The target is the Rap guanine nucleotide exchange factor epac-1 of Caenorhabditis elegans, and the sequence here may cover just one domain.

Target sequence: CGYSVMAGKAEKILEYVLETRIDALGDDISELDVFVEDFILTHDAFMPDNTVCNFLKSYYFRTPYRATRDSITDSCTEEVRCKRRVVQFVYVWCSLLRVNFFLNPVTNSFVEELFCHVIDDRKRLGGMEDILTRIGSIR

The binder is a 100-residue minibinder that starts as: DPFKLLRKARQYLSEGQHDRALDVLEKALSIDPDDPYVWYIMGWVYRKMGDLEKAAEHFERAVELAPDDELYLKFLARVYEELGRKEEAEKLYERARELE

The predicted pose of the binder on its target:
Amino acid sequence: CGYSVMAGKAEKILEYVLETRIDALGDDISELDVFVEDFILTHDAFMPDNTVCNFLKSYYFRTPYRATRDSITDSCTEEVRCKRRVVQFVYVWCSLLRVNFFLNPVTNSFVEELFCHVIDDRKRLGGMEDILTRIGSIR
Amino acid sequence: DPFKLLRKARQYLSEGQHDRALDVLEKALSIDPDDPYVWYIMGWVYRKMGDLEKAAEHFERAVELAPDDELYLKFLARVYEELGRKEEAEKLYERARELE
């Protein structure tokens, strides 16, 4: 059955963006590539804003398990990495859409929700300081 | 309403209707010809269409209107690279780095 390839493809594309393109970007938006720009500017046709936000929330709360070969510290580092990827993606998203990002109640609400999650997670996770700074600069 | 026009342009872009997106963006420019964001989006559309010369022209206007916008400088620099204008691209990247 070929009818569901587009739906599965959208989530795989966003996951790829988070794990490869966003992760490689670092702190400087100047390294942004065409693939990420295309996704952000055109995703509405195949992945509505609320679907993107729901996936990002799910990804933000991932707790990767690596118990057999890694310390608990490594597990916490990977958890923070997932959170960093989401916040960085949202930073790029609002940077490209500017005022239109904030005039959209779905994406505007999501930023506020994400900010609250970052504040809560800072209470239990080390390494969240740069993430808190980044999400705060969006607001 | 320029925000409504911009939203409509994005809908056309998501549908691959570049010419219709440009028509709507032209209307947005008729309302506010000094909005660097509209010039920037038009530059991006022309780049997607493969018209690098027109992309450069529109990004140049965005940079002229917002000369301290790091993002617009980088978009213009990248188009200059694609056009083979490497020295001009490097000058723009340098300006962008100086802005943070």

The site is mostly helical. One stretch of the target places acidic Glu37, Asp38 and Asp44 around nonpolar Leu41, and another offers Leu96, Leu97, Arg98, Asn100 and Leu103. The starting binder meets it with helices 1, 3 and 5 and one loop.

All structures here are generated by a model, and all effects on binding are predicted from them, not measured. Each candidate is made from the incumbent, the best design so far, and compared with it. Substitutions always refer to the binder.

Problem: Neither Gln11 in binder helix 1 nor Ile41 in helix 3 contacts the target consistently. What follows from Gln11Arg with Ile41Phe?

Solution: The pair is strongly disfavored by the calculation, and the starting design stays. The candidate cannot be placed reliably on the target, so contacts cannot show which substitution is responsible.

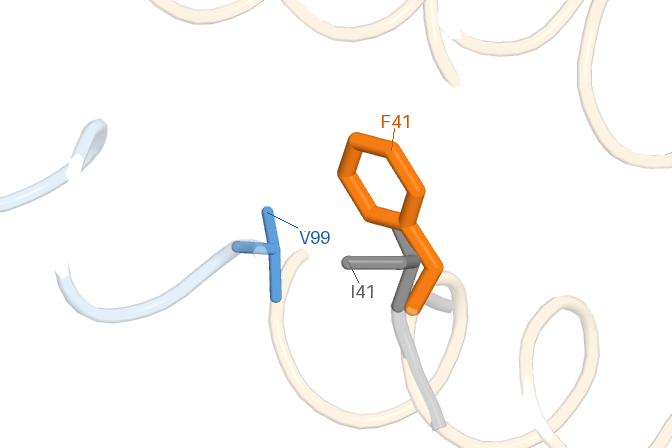
Ile41Phe near target Val99, with the old binder laid onto the new pose, the old side chain gray, the new one orange and the target blue. Throughout, dashed lines are the polar contacts of just the one model drawn; the description keeps to bonds found in a majority of the models.

Problem: In binder helix 3, Tyr37 hydrogen-bonds to the backbone of target Leu96. How does Tyr37Phe fare?

Solution: It scores far above the start and becomes the incumbent. Removing the hydroxyl ends that bond, but the ring still lies against target Leu97 and Arg98. Binder Leu6 and Tyr72 now reach target Asn100 and Arg98, respectively, and binder Trp44 hydrogen-bonds to target Glu37. Giving up one bond may let the wider interface settle better.

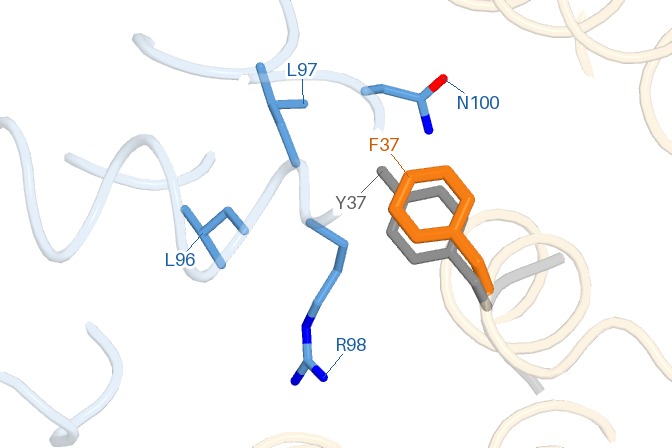
Tyr37Phe beside target Leu96, Leu97, Arg98 and Asn100.

Problem: What happens when Phe37Tyr and Ile41Phe are combined with Lys74Arg in helix 5?

Solution: The candidate scores below the incumbent and is dropped. Binder Tyr37 regains its backbone bond, and Phe41 rests on target Leu41, which isoleucine only grazes. However, Arg74 lacks the lysine's hydrogen bond to target Ser30 and its contact with target Leu32, while binder Leu6 and Tyr72 lose their new contacts. These losses may outweigh the gains.

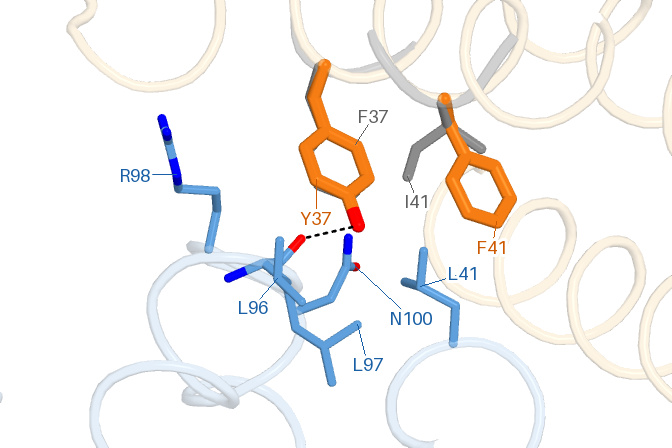
Phe37Tyr and Ile41Phe with target Leu41, Leu96, Leu97 and Arg98.

Problem: Suppose Leu13Met, in helix 1, accompanies Phe37Tyr and Ile41Phe. Where does this candidate stand?

Solution: It is disfavored, so the Phe37 design remains. Methionine, like leucine, only brushes target Thr42. The two rings behave as in the previous candidate, and binder Arg7 gains a salt bridge to target Asp44. The cost may lie in lost hydrogen bonds, from binder Tyr40 to the target's Leu96 backbone and from binder Trp44 to target Glu37.

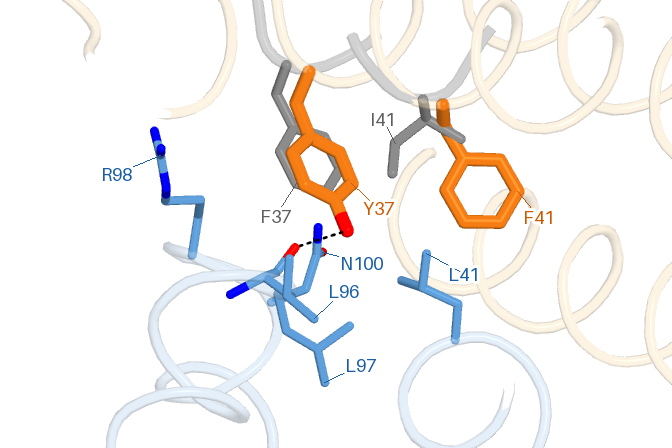
Target Leu41, Leu96, Leu97 and Arg98 around Phe37Tyr and Ile41Phe.

Problem: How does Phe37Tyr do when paired with Ile41Leu?

Solution: This pair is predicted to be severely damaging and is discarded. No dependable binding arrangement emerges, so contacts leave the result unexplained, conservative though both substitutions look.

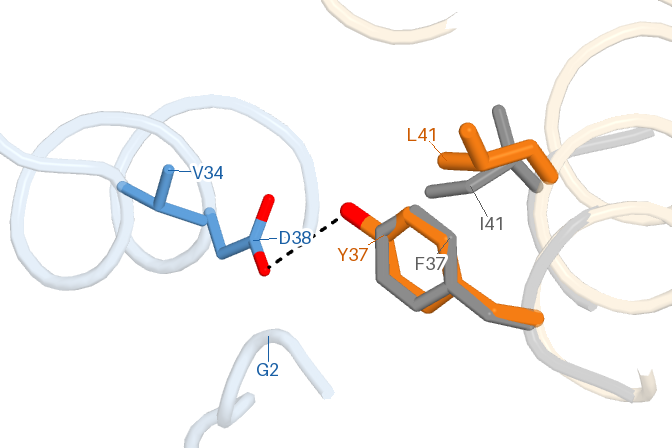
Phe37Tyr and Ile41Leu, with the old binder overlaid on the new pose, near target Gly2, Val34 and Asp38.

Problem: What is the effect of Phe3Tyr, in helix 1, together with Phe37Tyr and Ile41Phe?

Solution: The calculation slightly favors the trio, and all three are carried forward. Binder Tyr3 keeps target Leu103 and adds Val99 and Asn100. Binder Tyr37 bonds to the backbone of target Leu97, and Phe41 meets target Leu41. Binder Trp44 gains target Leu96 and Leu97 while losing its Glu37 bond and Asp38 contact. Since the other two substitutions lose in earlier combinations, Tyr3 plausibly helps, although it is not tested alone.

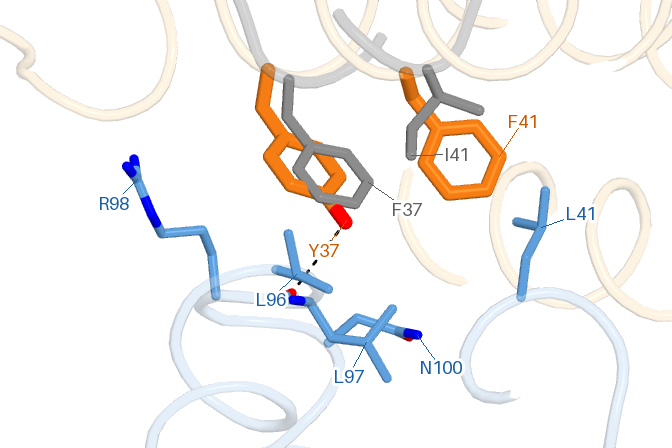
Phe37Tyr and Ile41Phe facing target Leu41, Leu97, Arg98 and Asn100.

Problem: What do Tyr3Phe and, in helix 5, Phe75Met do together?

Solution: They score below the incumbent and are not kept. Binder Phe75 spans target Leu32, Glu37 and Leu96, whereas methionine reaches only Leu32. Binder Phe3 also loses target Val99. A broad ring may bridge the site better than a flexible chain, but either substitution could contribute.

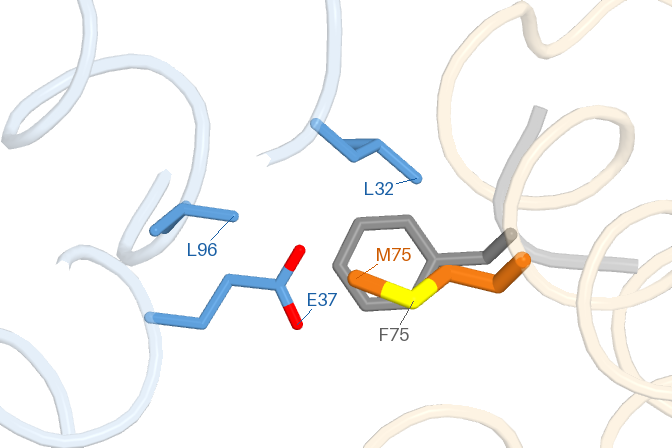
Phe75Met among target Leu32, Glu37 and Leu96.

Problem: Binder Trp44, in helix 3, lies against target Glu37, Leu41, Leu96 and Leu97. How does Trp44Phe fare alongside Tyr3Phe?

Solution: The candidate is heavily disfavored, and the incumbent holds. The smaller ring touches target Glu37, Asp38 and Leu41 but misses Leu96 and Leu97. Binder Tyr37 and Tyr40 lose their bonds to the target backbone there, and Phe3 loses target Val99. Tryptophan's size probably helps it span the site.

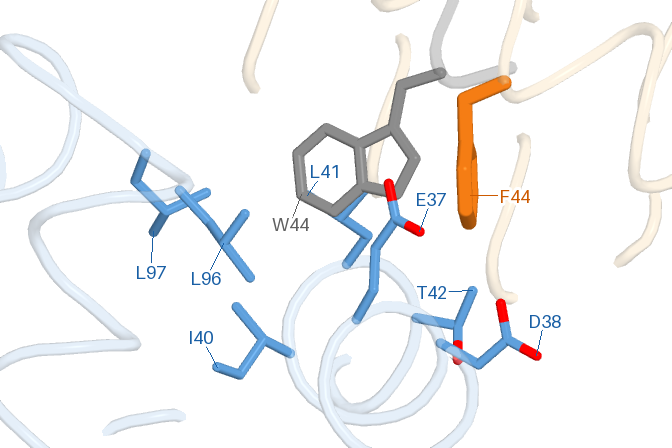
Trp44Phe with target Glu37, Asp38, Leu41, Leu96 and Leu97.

Problem: And if Tyr3Phe is paired with Trp44Tyr?

Solution: This is predicted to be damaging too, though less so, and is set aside. Binder Tyr44 hydrogen-bonds to target Asp38 and touches Leu41, but again misses target Leu96 and Leu97, and the same backbone bonds disappear. Both candidates carry Phe3, so the hydroxyl at position 44 may partly offset the smaller ring.

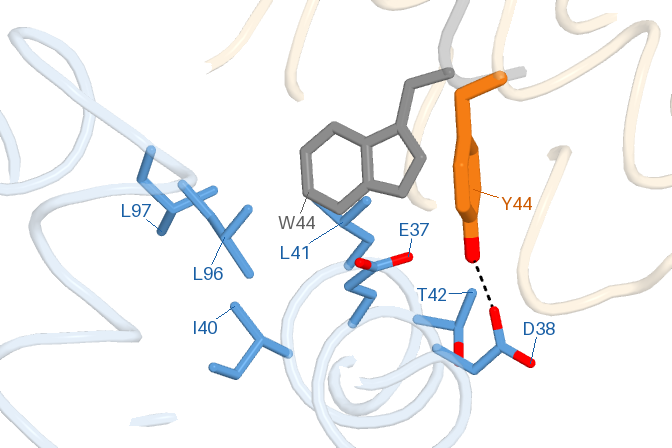
Trp44Tyr with target Glu37, Asp38, Leu41, Leu96 and Leu97.

Problem: Binder Tyr40, also in helix 3, bonds to the backbone of target Leu96. What does Tyr40Trp do?

Solution: It is predicted to be advantageous and joins the incumbent. Tryptophan trades the bond for packing against target Leu41 and Leu96, suggesting that this patch rewards nonpolar surface. Binder Arg7 gains a salt bridge to target Asp44, and binder Arg10 a bond to the backbone of target Leu41. Binder Tyr37 shifts its backbone bond from target Leu97 to Leu96.

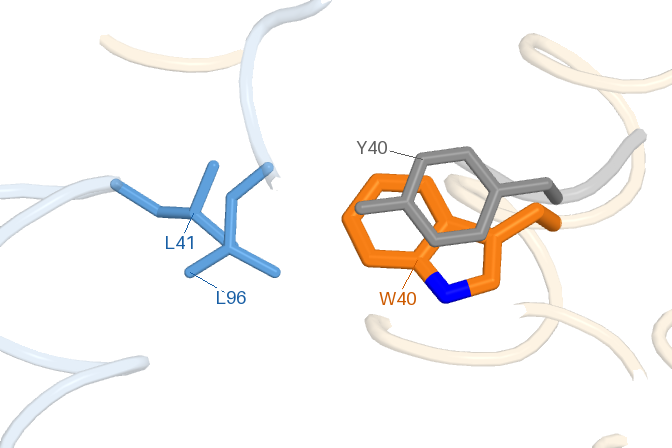
Tyr40Trp beside target Leu41 and Leu96.

Problem: How does a candidate carrying Tyr3Phe, Tyr37Trp and Trp40Tyr compare?

Solution: It scores far below the incumbent, and nothing is retained. Binder Phe3 keeps the same partners. Binder Trp37 preserves the bond to target Leu96 but no longer nestles against it, and Tyr40 gives up the tryptophan's leucine contacts for a backbone bond. Thinner coverage of the leucines is a likely cause.

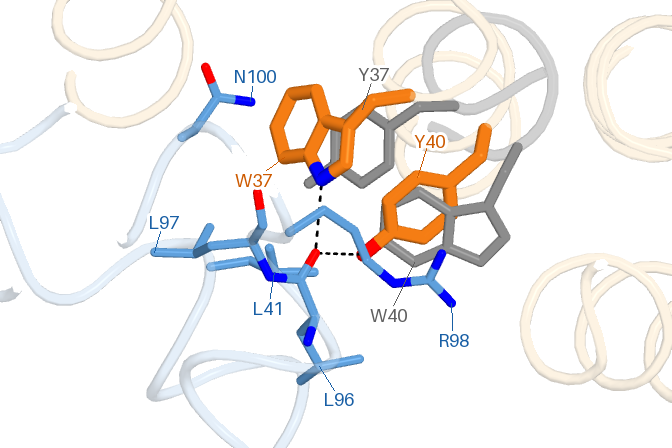
Tyr37Trp and Trp40Tyr near target Leu41, Leu96, Leu97 and Arg98.

Problem: What results from Tyr3Phe and Trp40Tyr with Lys48Arg in helix 3?

Solution: The calculation disfavors the set, leaving the incumbent in place. Either basic residue at binder position 48 pairs with target Asp38. The likelier costs are that Phe3 loses target Leu103 and Tyr40 again lacks the packing on target Leu41 and Leu96.

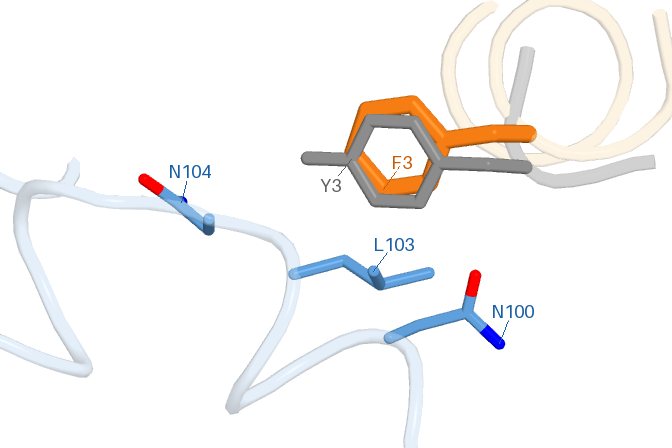
Tyr3Phe near target Asn100, Leu103 and Asn104.

Problem: In binder helix 1, Ser14 rests against target Thr42. What does Ser14Gly bring?

Solution: It scores slightly above the incumbent and is adopted. Glycine only skims target Thr42 and Ala45, but binder Arg10 gains a hydrogen bond to target His43. Glycine usually costs helix stability, yet removing the side chain here may give the neighboring residues room to adjust.

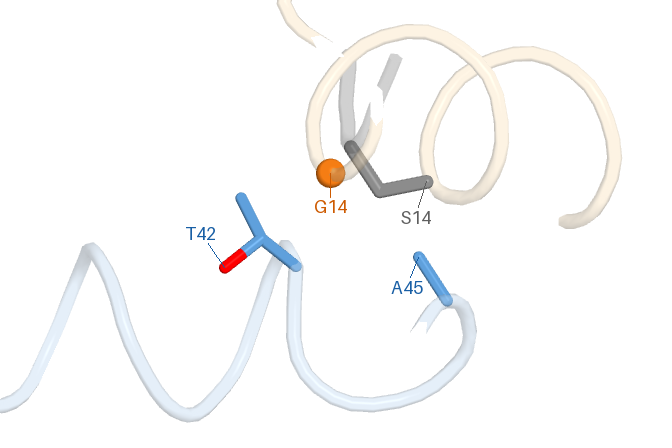
Ser14Gly opposite target Thr42 and Ala45.

Problem: How do Glu70Gln and Phe75Lys, both in helix 5, affect the design?

Solution: They are predicted to be damaging and are left behind. Binder position 70 has no consistent target contact either way. Lys75 forms a salt bridge with target Glu37 but forfeits the ring's packing on target Leu32, Glu37 and Leu96. Binder Arg10 also loses its bonds to target His43 and the Ile40 backbone. Charge pairing apparently does not replace the ring.

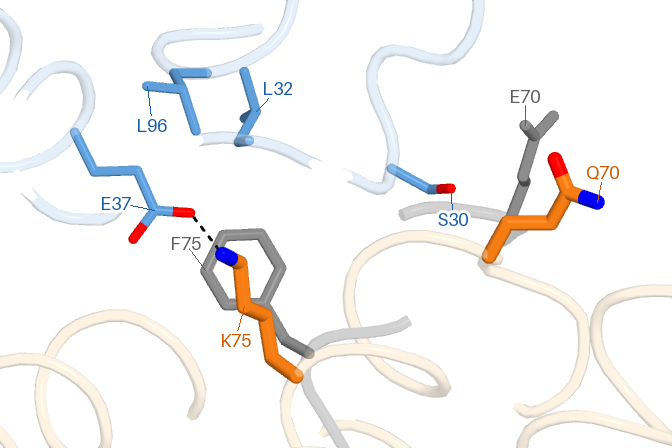
Phe75Lys and Glu70Gln with target Ser30, Leu32, Glu37 and Leu96.

Problem: Where do Tyr3Trp, Gly14Ser and Trp40Tyr together place a candidate?

Solution: It scores far below the incumbent, which stays. Binder Trp3 reaches only the same target Asn100 and Leu103, Ser14 touches target Ala45, and Tyr40 again exchanges leucine packing for a bond. Undoing two favored substitutions probably accounts for some of the drop, leaving the effect of Trp3 uncertain.

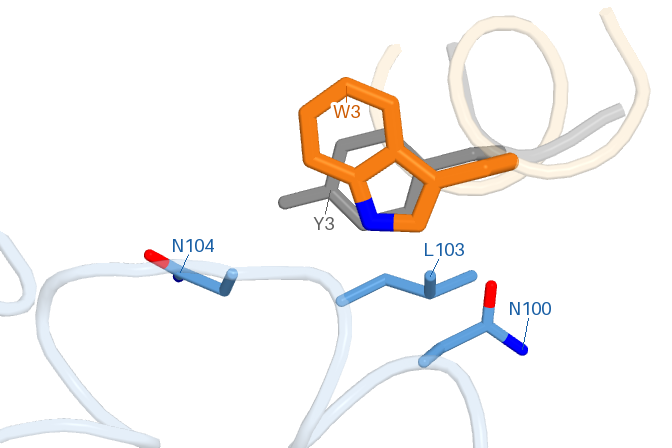
Tyr3Trp near target Asn100, Leu103 and Asn104.

Problem: What is the outcome of Tyr3Phe, Leu6Trp and Gly14Ser, all in helix 1?

Solution: The combination is slightly disfavored and is not adopted. Binder Trp6 lies against target Leu97 and Asn100, where leucine hardly reaches Asn100. Binder Phe3 adds target Asn104, and Ser14 bonds to the backbone of target Thr42. However, binder Arg7 loses its salt bridges to target Asp44 and Asp49, which may cancel those gains.

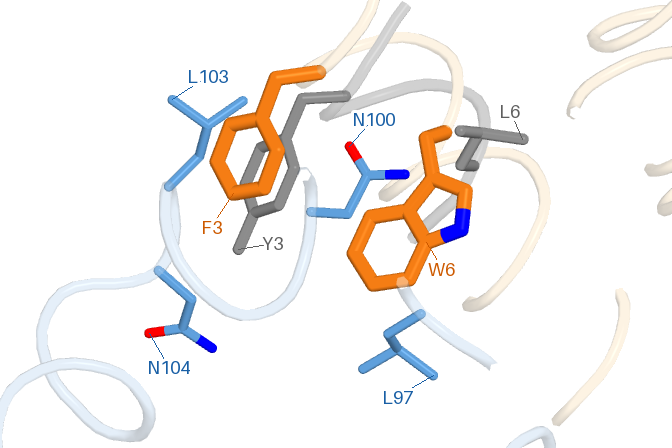
Tyr3Phe and Leu6Trp with target Leu97, Asn100, Leu103 and Asn104.

The best design overall is the Ser14Gly candidate, which also carries Phe3Tyr, Tyr40Trp and Ile41Phe, with position 37 back to tyrosine. It scores far above the start, and its interface is predicted with confidence.

Final sequence: DPYKLLRKARQYLGEGQHDRALDVLEKALSIDPDDPYVWWFMGWVYRKMGDLEKAAEHFERAVELAPDDELYLKFLARVYEELGRKEEAEKLYERARELE

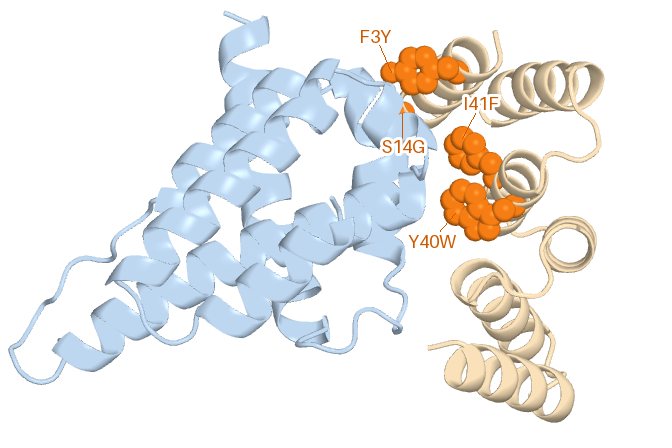
The whole final complex, with the target pale blue, the binder pale orange and side chains that differ from the start as orange spheres.

The predictions favor a binder that covers target Leu41, Leu96 and Leu97 with aromatic side chains. The clearest case is binder Trp40, accompanied by Phe41 and Trp44, with Phe75 extending the cover to target Leu32. Binder position 37 takes a single ring: phenylalanine is strongly favored in the starting design, while tyrosine serves in the final one. On helix 1, the predictions lean toward Tyr3 against target Asn100 and Leu103, and slightly toward Gly14.

Around this core, the favored design matches charges. Binder Arg7 pairs with target Asp44 and Asp49, Lys48 with target Asp38, Arg78 with target Glu37, and Asp69 with target Arg98. Binder Arg10 bonds to target His43 and the nearby backbone.

The predictions argue against smaller rings at binder position 44, methionine or lysine at 75, and a return to tyrosine at 40, although the evidence at 44 and 75 comes from combined substitutions. At this site, they generally disfavor giving up packing on the leucines to gain a hydrogen bond or salt bridge.